# Design review: a minibinder for a Capnocytophaga DUF1573 protein

The target is a DUF1573 domain-containing protein from Capnocytophaga.

Target sequence: MKRIFLLVGVALLAACNNNGTDAANKIKQSNLEAAEKLAEQATQFPQIKFEETTHDFGEIKQNVEVQTSFNFKNTGKVPLVITNATSSCGCTVPEYPKEAIAPGESGAIKVVYNGSGKDAISKTVTLTTNTEQGTELLTIKAFVKE

Starting binder sequence: SHTLRRLLRELRAAAGDPGSLEHFRRLHQSVFEIRQHPERFPGVDPRQLRYFIRMAFYVLAQGRITRRQIEIIIDFVEAFLAQ

Backbone model:
Amino acid sequence: MKRIFLLVGVALLAACNNNGTDAANKIKQSNLEAAEKLAEQATQFPQIKFEETTHDFGEIKQNVEVQTSFNFKNTGKVPLVITNATSSCGCTVPEYPKEAIAPGESGAIKVVYNGSGKDAISKTVTLTTNTEQGTELLTIKAFVKE
Amino acid sequence: SHTLRRLLRELRAAAGDPGSLEHFRRLHQSVFEIRQHPERFPGVDPRQLRYFIRMAFYVLAQGRITRRQIEIIIDFVEAFLAQ
């Protein structure tokens, strides 16, 4: 971290030369100093811990909706925010808490599968979070029979 | 850069309501996209871009963003757009 700050400081100071680095020269010196301080202070991330990350519905009827919840806890020391959730297909719909999850608090990701597949299926949900990793992957499985 | 211009618009909107979790989400999504695809910004000095991504991602890791932090990030994004 110290060496990264030195590199950035040197690069930004070098960009104060008048040779086609005009954009970099427009960053206020007080903002450069504040950014360096923020980077030094930002050592904590929320931590998300799921009870399970894969759910198998077993055998289900085709075109009959099923759902599950992936329970989690914020085991970190700063608020956890889930900023987005996407799925591998429109047949699978995630729902996630829109509020921040305080340190030590729990939440759940609800996943609804519409049953539109056939035979063995596996579908994924990708969460975007303010954790250091930035993403979490959840999986549902089923065997869809007519 | 379309992504940088979108981020600047989102930052300006967030500055008007810095406690909004919806603005926070949009900011985080935009910064995360930049982190995942730094090769899409060849007009920005790679060292400056890497520093910006790390700083901005740490700021957004706190689960909220202050007006002061937004102003710092705006300064970087405006500088990148002028390159």

All structures here are models, and every effect on binding is a computed estimate, untested by experiment.

## 1. Binder position 57

With tryptophan in place of Phe57, in the binder's third helix, predicted affinity rises far above that of the starting design. Phenylalanine only grazes target Phe45, Thr131, Glu132 and Gly134. Tryptophan settles against Phe45 and Gly134 and hydrogen-bonds to the Glu132 backbone, while binder His28 gains packing against target Thr129. The larger ring probably fills the site better, and its NH supplies a donor that phenylalanine lacks. This variant becomes the working design.

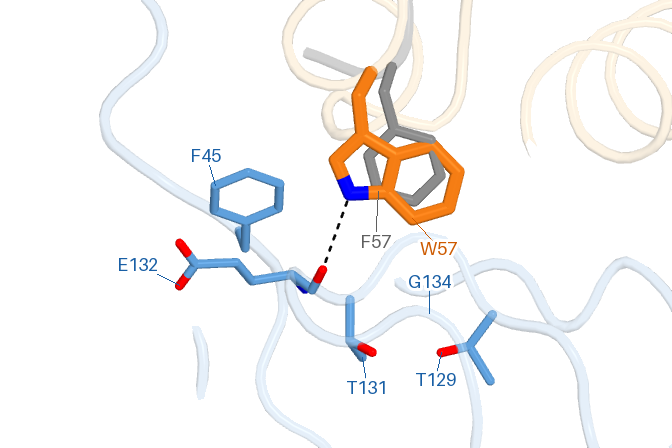
Tryptophan (orange) in place of Phe57 (gray), with target residues including Phe45, Glu132 and Gly134 in blue. Dashes in these pictures mark polar contacts in a single prediction; the description keeps to bonds found in a majority of the models.

## 2. Binder position 72

Modeling estimates that glutamate in place of Ile72, in the fourth helix, leaves binding about the same. Isoleucine rests against target Asn31, Ala34 and Ala35, whereas glutamate finds no lasting partner. The pose shifts, and binder Tyr51, Met55 and Val59 lose contacts with the same target helix. These losses do not explain the level result. Ile72 stays.

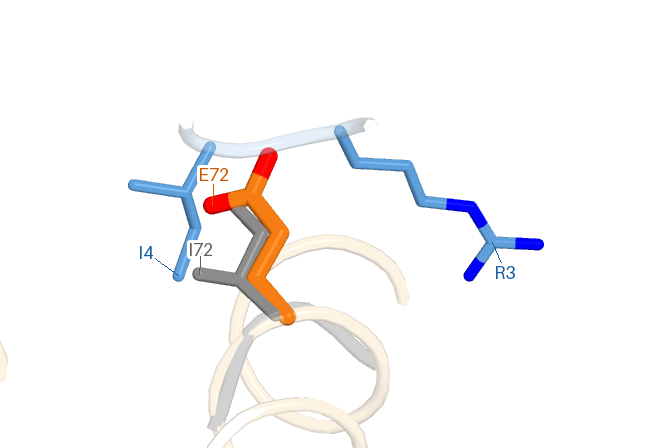
Glutamate in place of Ile72, with the old binder overlaid on the new pose and target Arg3 and Ile4 drawn.

## 3. Binder position 58

With arginine in place of Tyr58, in the third helix, computed binding strength is higher than for the working design. Tyrosine lies against target Ala42 and Phe45; arginine instead meets Thr43 and hydrogen-bonds to the backbone of Ala39 and Gln41. Binder Tyr51, Arg54 and Arg68 also gain contacts. A target helix ends here, and its exposed carbonyls plausibly suit a positively charged donor. The substitution is carried forward.

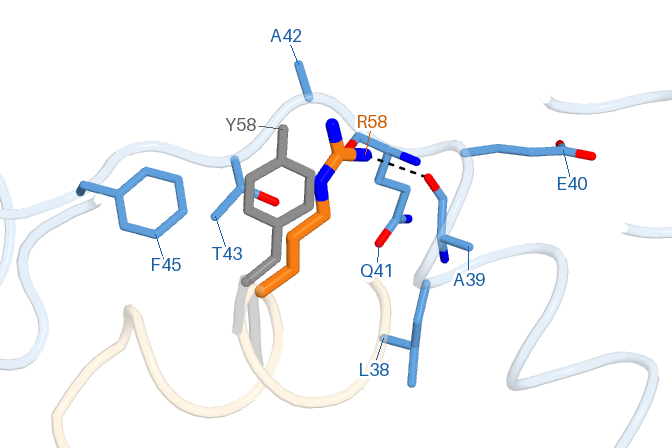
Arginine in place of Tyr58, beside target Ala39, Gln41, Thr43 and Phe45.

## 4. Binder positions 32 and 51

With asparagine in place of Phe32 and leucine in place of Tyr51, predicted binding resembles that of the working design. In the second helix, Phe32 covers target Thr128 and Thr135, while asparagine only skims Thr128. In the third, leucine leans on target Glu36, giving up tyrosine's Ala39 contact and its hydrogen bonds to the Ala35 and Glu36 backbone. Neither ring appears essential, but neither substitution is kept.

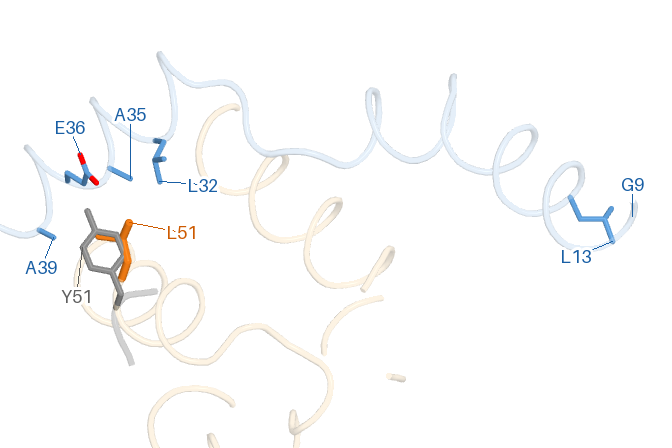
Leucine in place of Tyr51, with target Ala35, Glu36 and Ala39.

## 5. Binder positions 29 and 58

For arginine in place of Gln29 together with lysine in place of Arg58, modeled affinity is higher than the working design's. Arg29, in the second helix, retains glutamine's hydrogen bond to the target Thr83 backbone and its contact with Asn84. Lys58 preserves arginine's interactions and adds packing against target Ala39. Either that closer fit or the added charge at position 29 could help, and the trial cannot separate them. Both enter the working design.

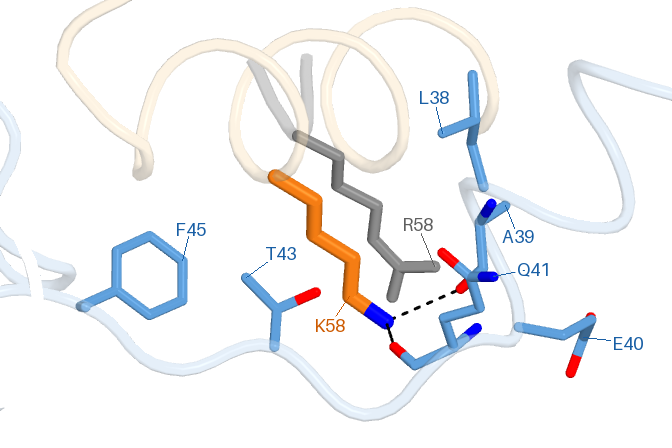
Lysine in place of Arg58, with target Ala39, Gln41 and Thr43.

## 6. Binder positions 28 and 72

With glutamine in place of His28 and asparagine in place of Ile72, expected affinity sinks far below that of the working design. His28, in the second helix, fits among target Thr83, Thr129 and Asn130, hydrogen-bonding to Thr83 and the Thr129 backbone. The variant cannot be placed reliably, so its contacts are unknown. Since position 72 tolerates glutamate in trial 2, losing histidine is the likelier cause, though it is not tested alone. Both substitutions are dropped.

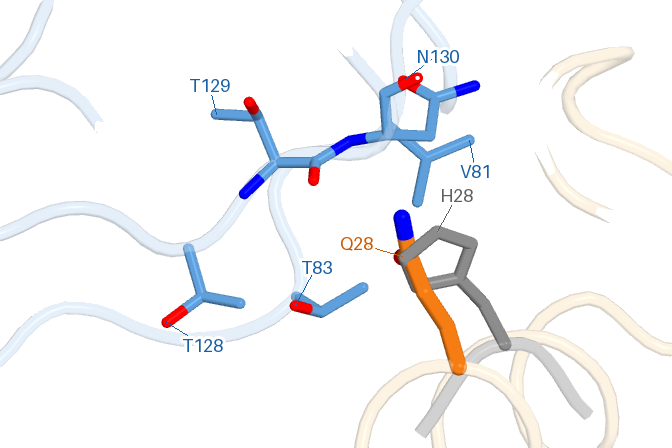
Glutamine in place of His28, with target Thr83, Thr129 and Asn130.

## 7. Binder positions 59 and 79

Alanine in place of Val59 and leucine in place of Ala79 are estimated to make little difference to binding. Ala59 still reaches target Leu38, and Leu79, in the fourth helix, extends from target Ile27 to Ala23. Binder Arg54 gains a salt bridge with target Glu40, but binder Gln62 loses its hydrogen bond to the target Gln44 backbone. Gains and losses may cancel, and the working design stands.

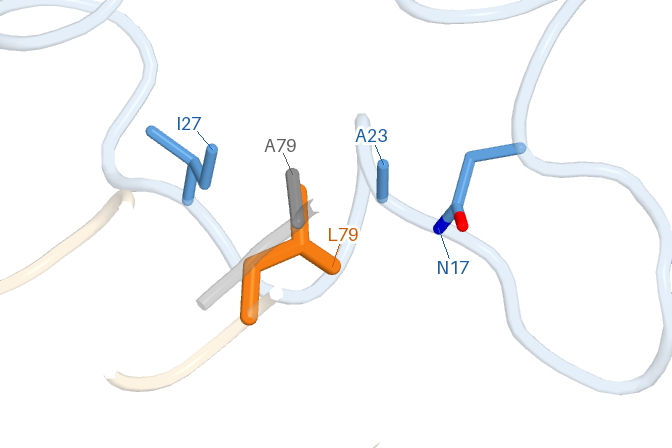
Leucine in place of Ala79, with target Asn17, Ala23 and Ile27.

## 8. Binder position 61

With valine in place of Ala61, in the third helix, predicted binding is much weaker than for the working design. Valine keeps the contact with target Phe45 and the backbone hydrogen bond to Asn130, and also reaches Thr43. However, binder His28 loses its packing against target Thr129, and binder Gln62 its bond to target Gln44. The branched side chain may wedge apart a closely fitted region. Ala61 stays.

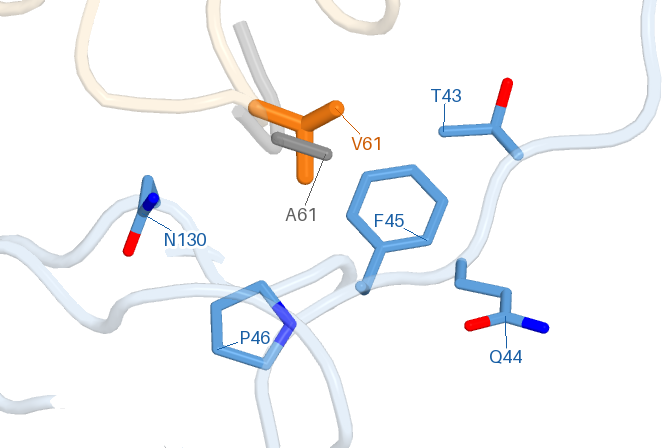
Valine in place of Ala61, with target Thr43, Phe45 and Asn130.

## 9. Binder positions 21 and 32

With serine in place of Leu21 and glycine in place of Phe32, computed binding trails the working design's by a wide margin. Leucine's contacts with target Val81, Glu99 and Ala100 disappear, as do phenylalanine's with Thr128 and Thr135, and neither replacement holds onto the target. The tolerance at position 32 in trial 4 points toward the loss of leucine's nonpolar surface, but glycine could also destabilize the second helix. Neither is kept.

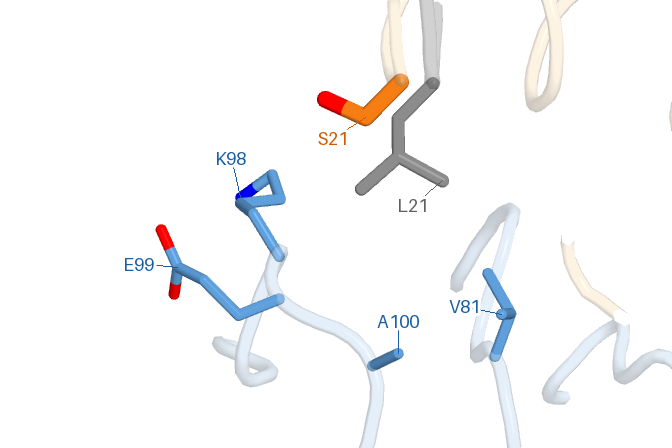
Serine in place of Leu21, with target Val81, Glu99 and Ala100.

## 10. Binder position 24

For tyrosine in place of Phe24, in the second helix, modeled affinity is similar to the working design's. Both rings sit against target Val81 and Thr83. The added hydroxyl finds no hydrogen-bond partner on the target, which suggests that the ring does the work. Phe24 is retained.

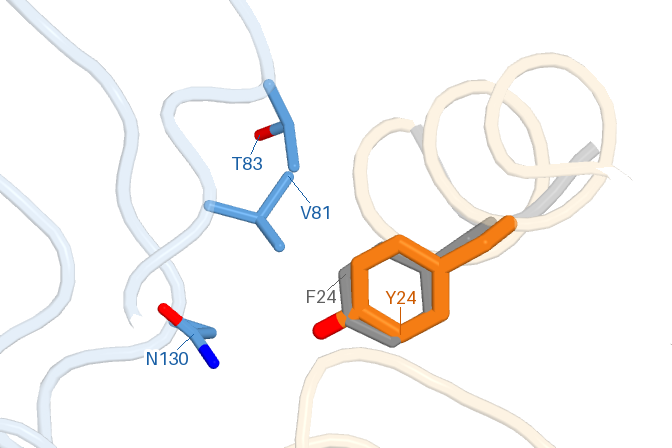
Tyrosine in place of Phe24, with target Val81, Thr83 and Asn130.

## 11. Binder position 71

With asparagine in place of Glu71, in the fourth helix, affinity is expected to stay level with the working design's. Either residue merely brushes target Asn31, so the negative charge probably matters little at this edge of the interface. Glu71 remains.

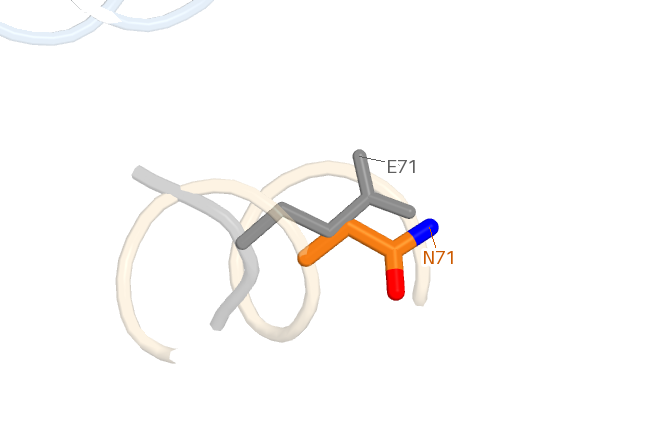
Asparagine in place of Glu71, with no target residue near enough to draw.

## 12. Binder positions 29 and 54

Modeling finds no appreciable change in binding with methionine in place of Arg29 and isoleucine in place of Arg54. Methionine gives up the hydrogen bond to the target Thr83 backbone but lies along Thr83, Asn84 and Thr128, which may compensate. Position 54, in the third helix, has only glancing contact with target Ala39 either way. Both arginines stay.

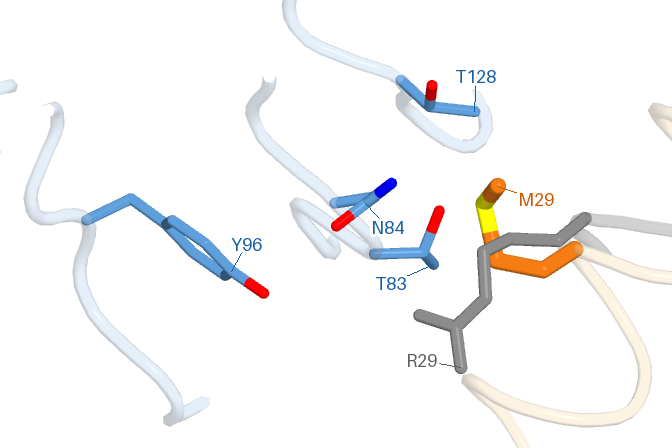
Methionine in place of Arg29, with target Thr83, Asn84 and Thr128.

## 13. Binder positions 32 and 51

With histidine in place of Phe32 and leucine in place of Tyr51, predicted binding strength is level with the working design's. Histidine keeps target Thr128 but loses Thr135, while leucine trades target Phe5 and Ala39 for Ala35 and Glu36. As in trial 4, binder Ile72 loses contact with target Ala34 and Ala35 at no evident overall cost. The pair is set aside.

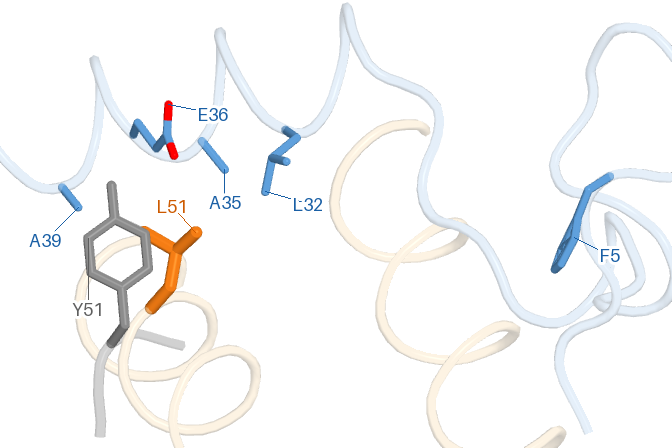
Leucine in place of Tyr51, with target Phe5, Ala35, Glu36 and Ala39.

## 14. Binder position 60

With phenylalanine in place of Leu60, in the third helix, computed binding resembles that of the working design. A marginal contact with target Asn130 becomes a hydrogen bond, made through the binder's backbone rather than the new ring. Binder Gln62 meanwhile loses its bond to target Gln44, perhaps offsetting the gain. Leu60 stays.

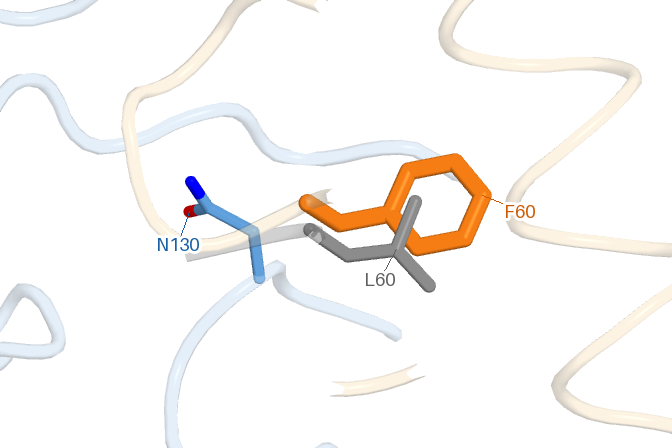
Phenylalanine in place of Leu60, beside target Asn130.

## 15. Binder positions 51 and 79

For tryptophan in place of Tyr51 and leucine in place of Ala79, modeled affinity is similar to the working design's. Tryptophan leaves target Phe5 and spreads over Ala35, Glu36 and Ala39, while leucine meets target Ile27 just as alanine does. Extra bulk seems to add little at these sites, and neither substitution is adopted.

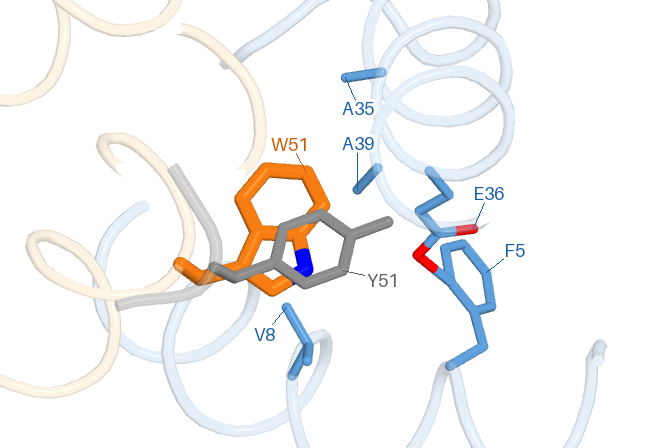
Tryptophan in place of Tyr51, with target Phe5, Ala35, Glu36 and Ala39.

## 16. Binder positions 25 and 47

With isoleucine in place of Arg25 and leucine in place of Arg47, predicted affinity stays level with the working design's. Arg25, in the second helix, hydrogen-bonds to the backbone of target Ile82 and Lys98; isoleucine instead nestles against Val81 and Thr83. Nonpolar contact may make up for the lost bonds. Position 47, in the third helix, goes from no lasting contact to grazing target Leu12. The working design is unchanged.

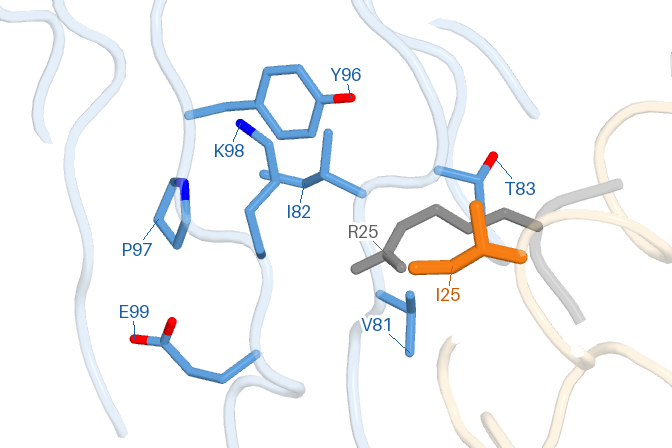
Isoleucine in place of Arg25, with target Val81, Ile82, Thr83 and Lys98.

## 17. Binder position 29

Modeling estimates that leucine in place of Arg29 diminishes binding. Leucine loses the hydrogen bond to the target Thr83 backbone and contacts Thr83, Asn84 and Thr128. Methionine does the same in trial 12, so the missing bond alone is an incomplete explanation. Leucine's branched shape may seat the binder differently, since binder Tyr51, Met55 and Lys58 lose contacts with target Ala39, Leu38 and Gln41, respectively. Arg29 stays.

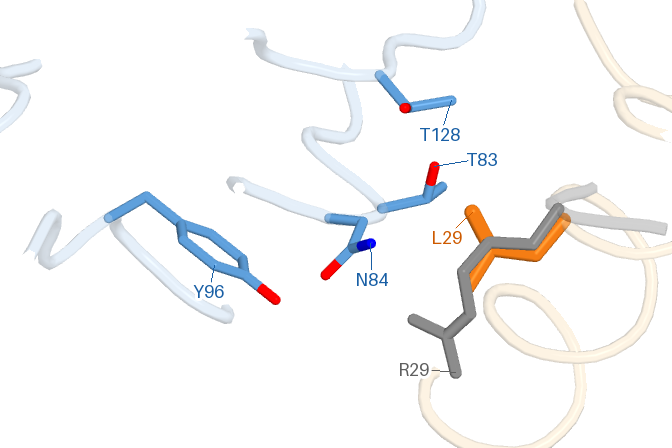
Leucine in place of Arg29, with target Thr83, Asn84 and Thr128.

## 18. Binder positions 29 and 32

With glutamate in place of Arg29 and asparagine in place of Phe32, predicted binding falls far behind the working design's. Glutamate still touches target Asn84 but loses the bond to the Thr83 backbone, and asparagine scarcely reaches target Thr128. Because Asn32 is tolerated in trial 4, suspicion falls on glutamate, whose carboxylate cannot donate to a carbonyl. The neighboring losses could also compound each other. Both substitutions are dropped.

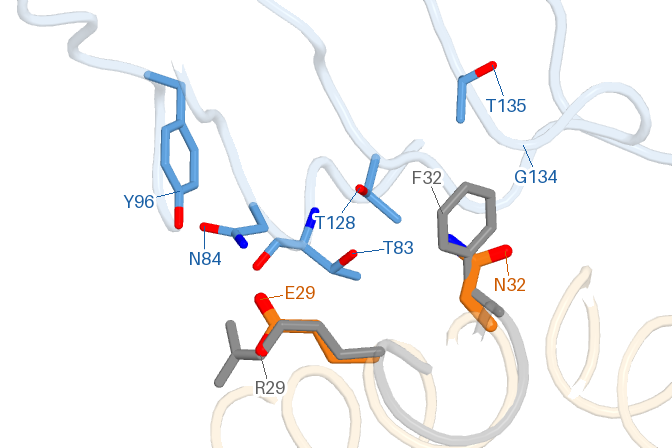
Glutamate in place of Arg29 and asparagine in place of Phe32, with target Thr83, Asn84, Thr128 and Thr135.

## 19. Binder position 48

For histidine in place of Gln48, in the third helix, computed affinity is similar to the working design's. Glutamine rests against target Phe5, whereas histidine makes no persistent contact, suggesting that this interaction near the target's N-terminus contributes little. Gln48 stays.

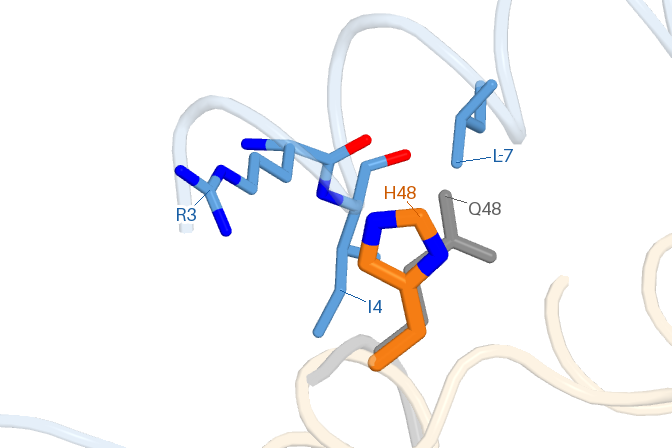
Histidine in place of Gln48, with the old binder overlaid on the new pose and target Arg3, Ile4 and Leu7 drawn.

## What the target wants from a binder

The best design overall is that of trial 5, which carries Arg29, Trp57 and Lys58 and is predicted to bind far better than the start.

Final binder sequence: SHTLRRLLRELRAAAGDPGSLEHFRRLHRSVFEIRQHPERFPGVDPRQLRYFIRMAWKVLAQGRITRRQIEIIIDFVEAFLAQ

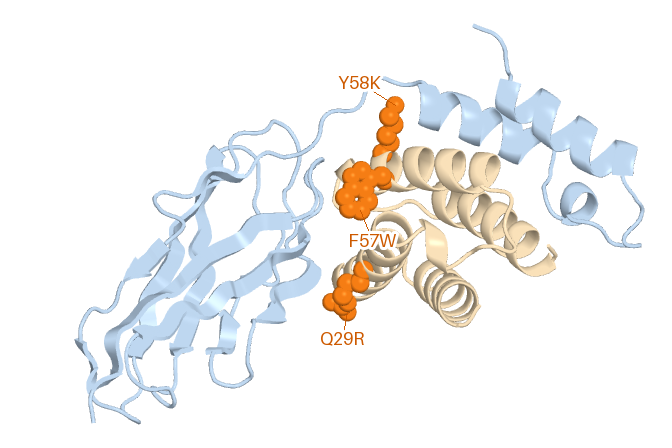
The final complex, with the target pale blue, the binder pale orange and side chains that differ from the start as orange spheres.

On the binder's third helix, the predictions favor tryptophan at 57, pairing a broad ring against target Phe45 with a donor for the Glu132 backbone. They favor a long, positive side chain at 58 for the backbone of target Ala39 and Gln41, and a small residue such as alanine at 61.

On the second helix, they favor histidine at 28 between target Thr83 and Thr129, and a nonpolar residue at 21 against target Val81, although both conclusions rest on paired substitutions. Arginine suits position 29, with methionine a possible alternative, and either phenylalanine or tyrosine serves at 24. Binder positions 48, 51, 71 and 79 appear permissive.

The models argue against valine at 61, leucine and probably glutamate at 29, replacing His28 and Ile72 together with amides, and stripping the bulk from positions 21 and 32 at once. Added contact alone is a poor guide: the predictions favor side chains that reach the target's exposed backbone while leaving the neighboring fit intact.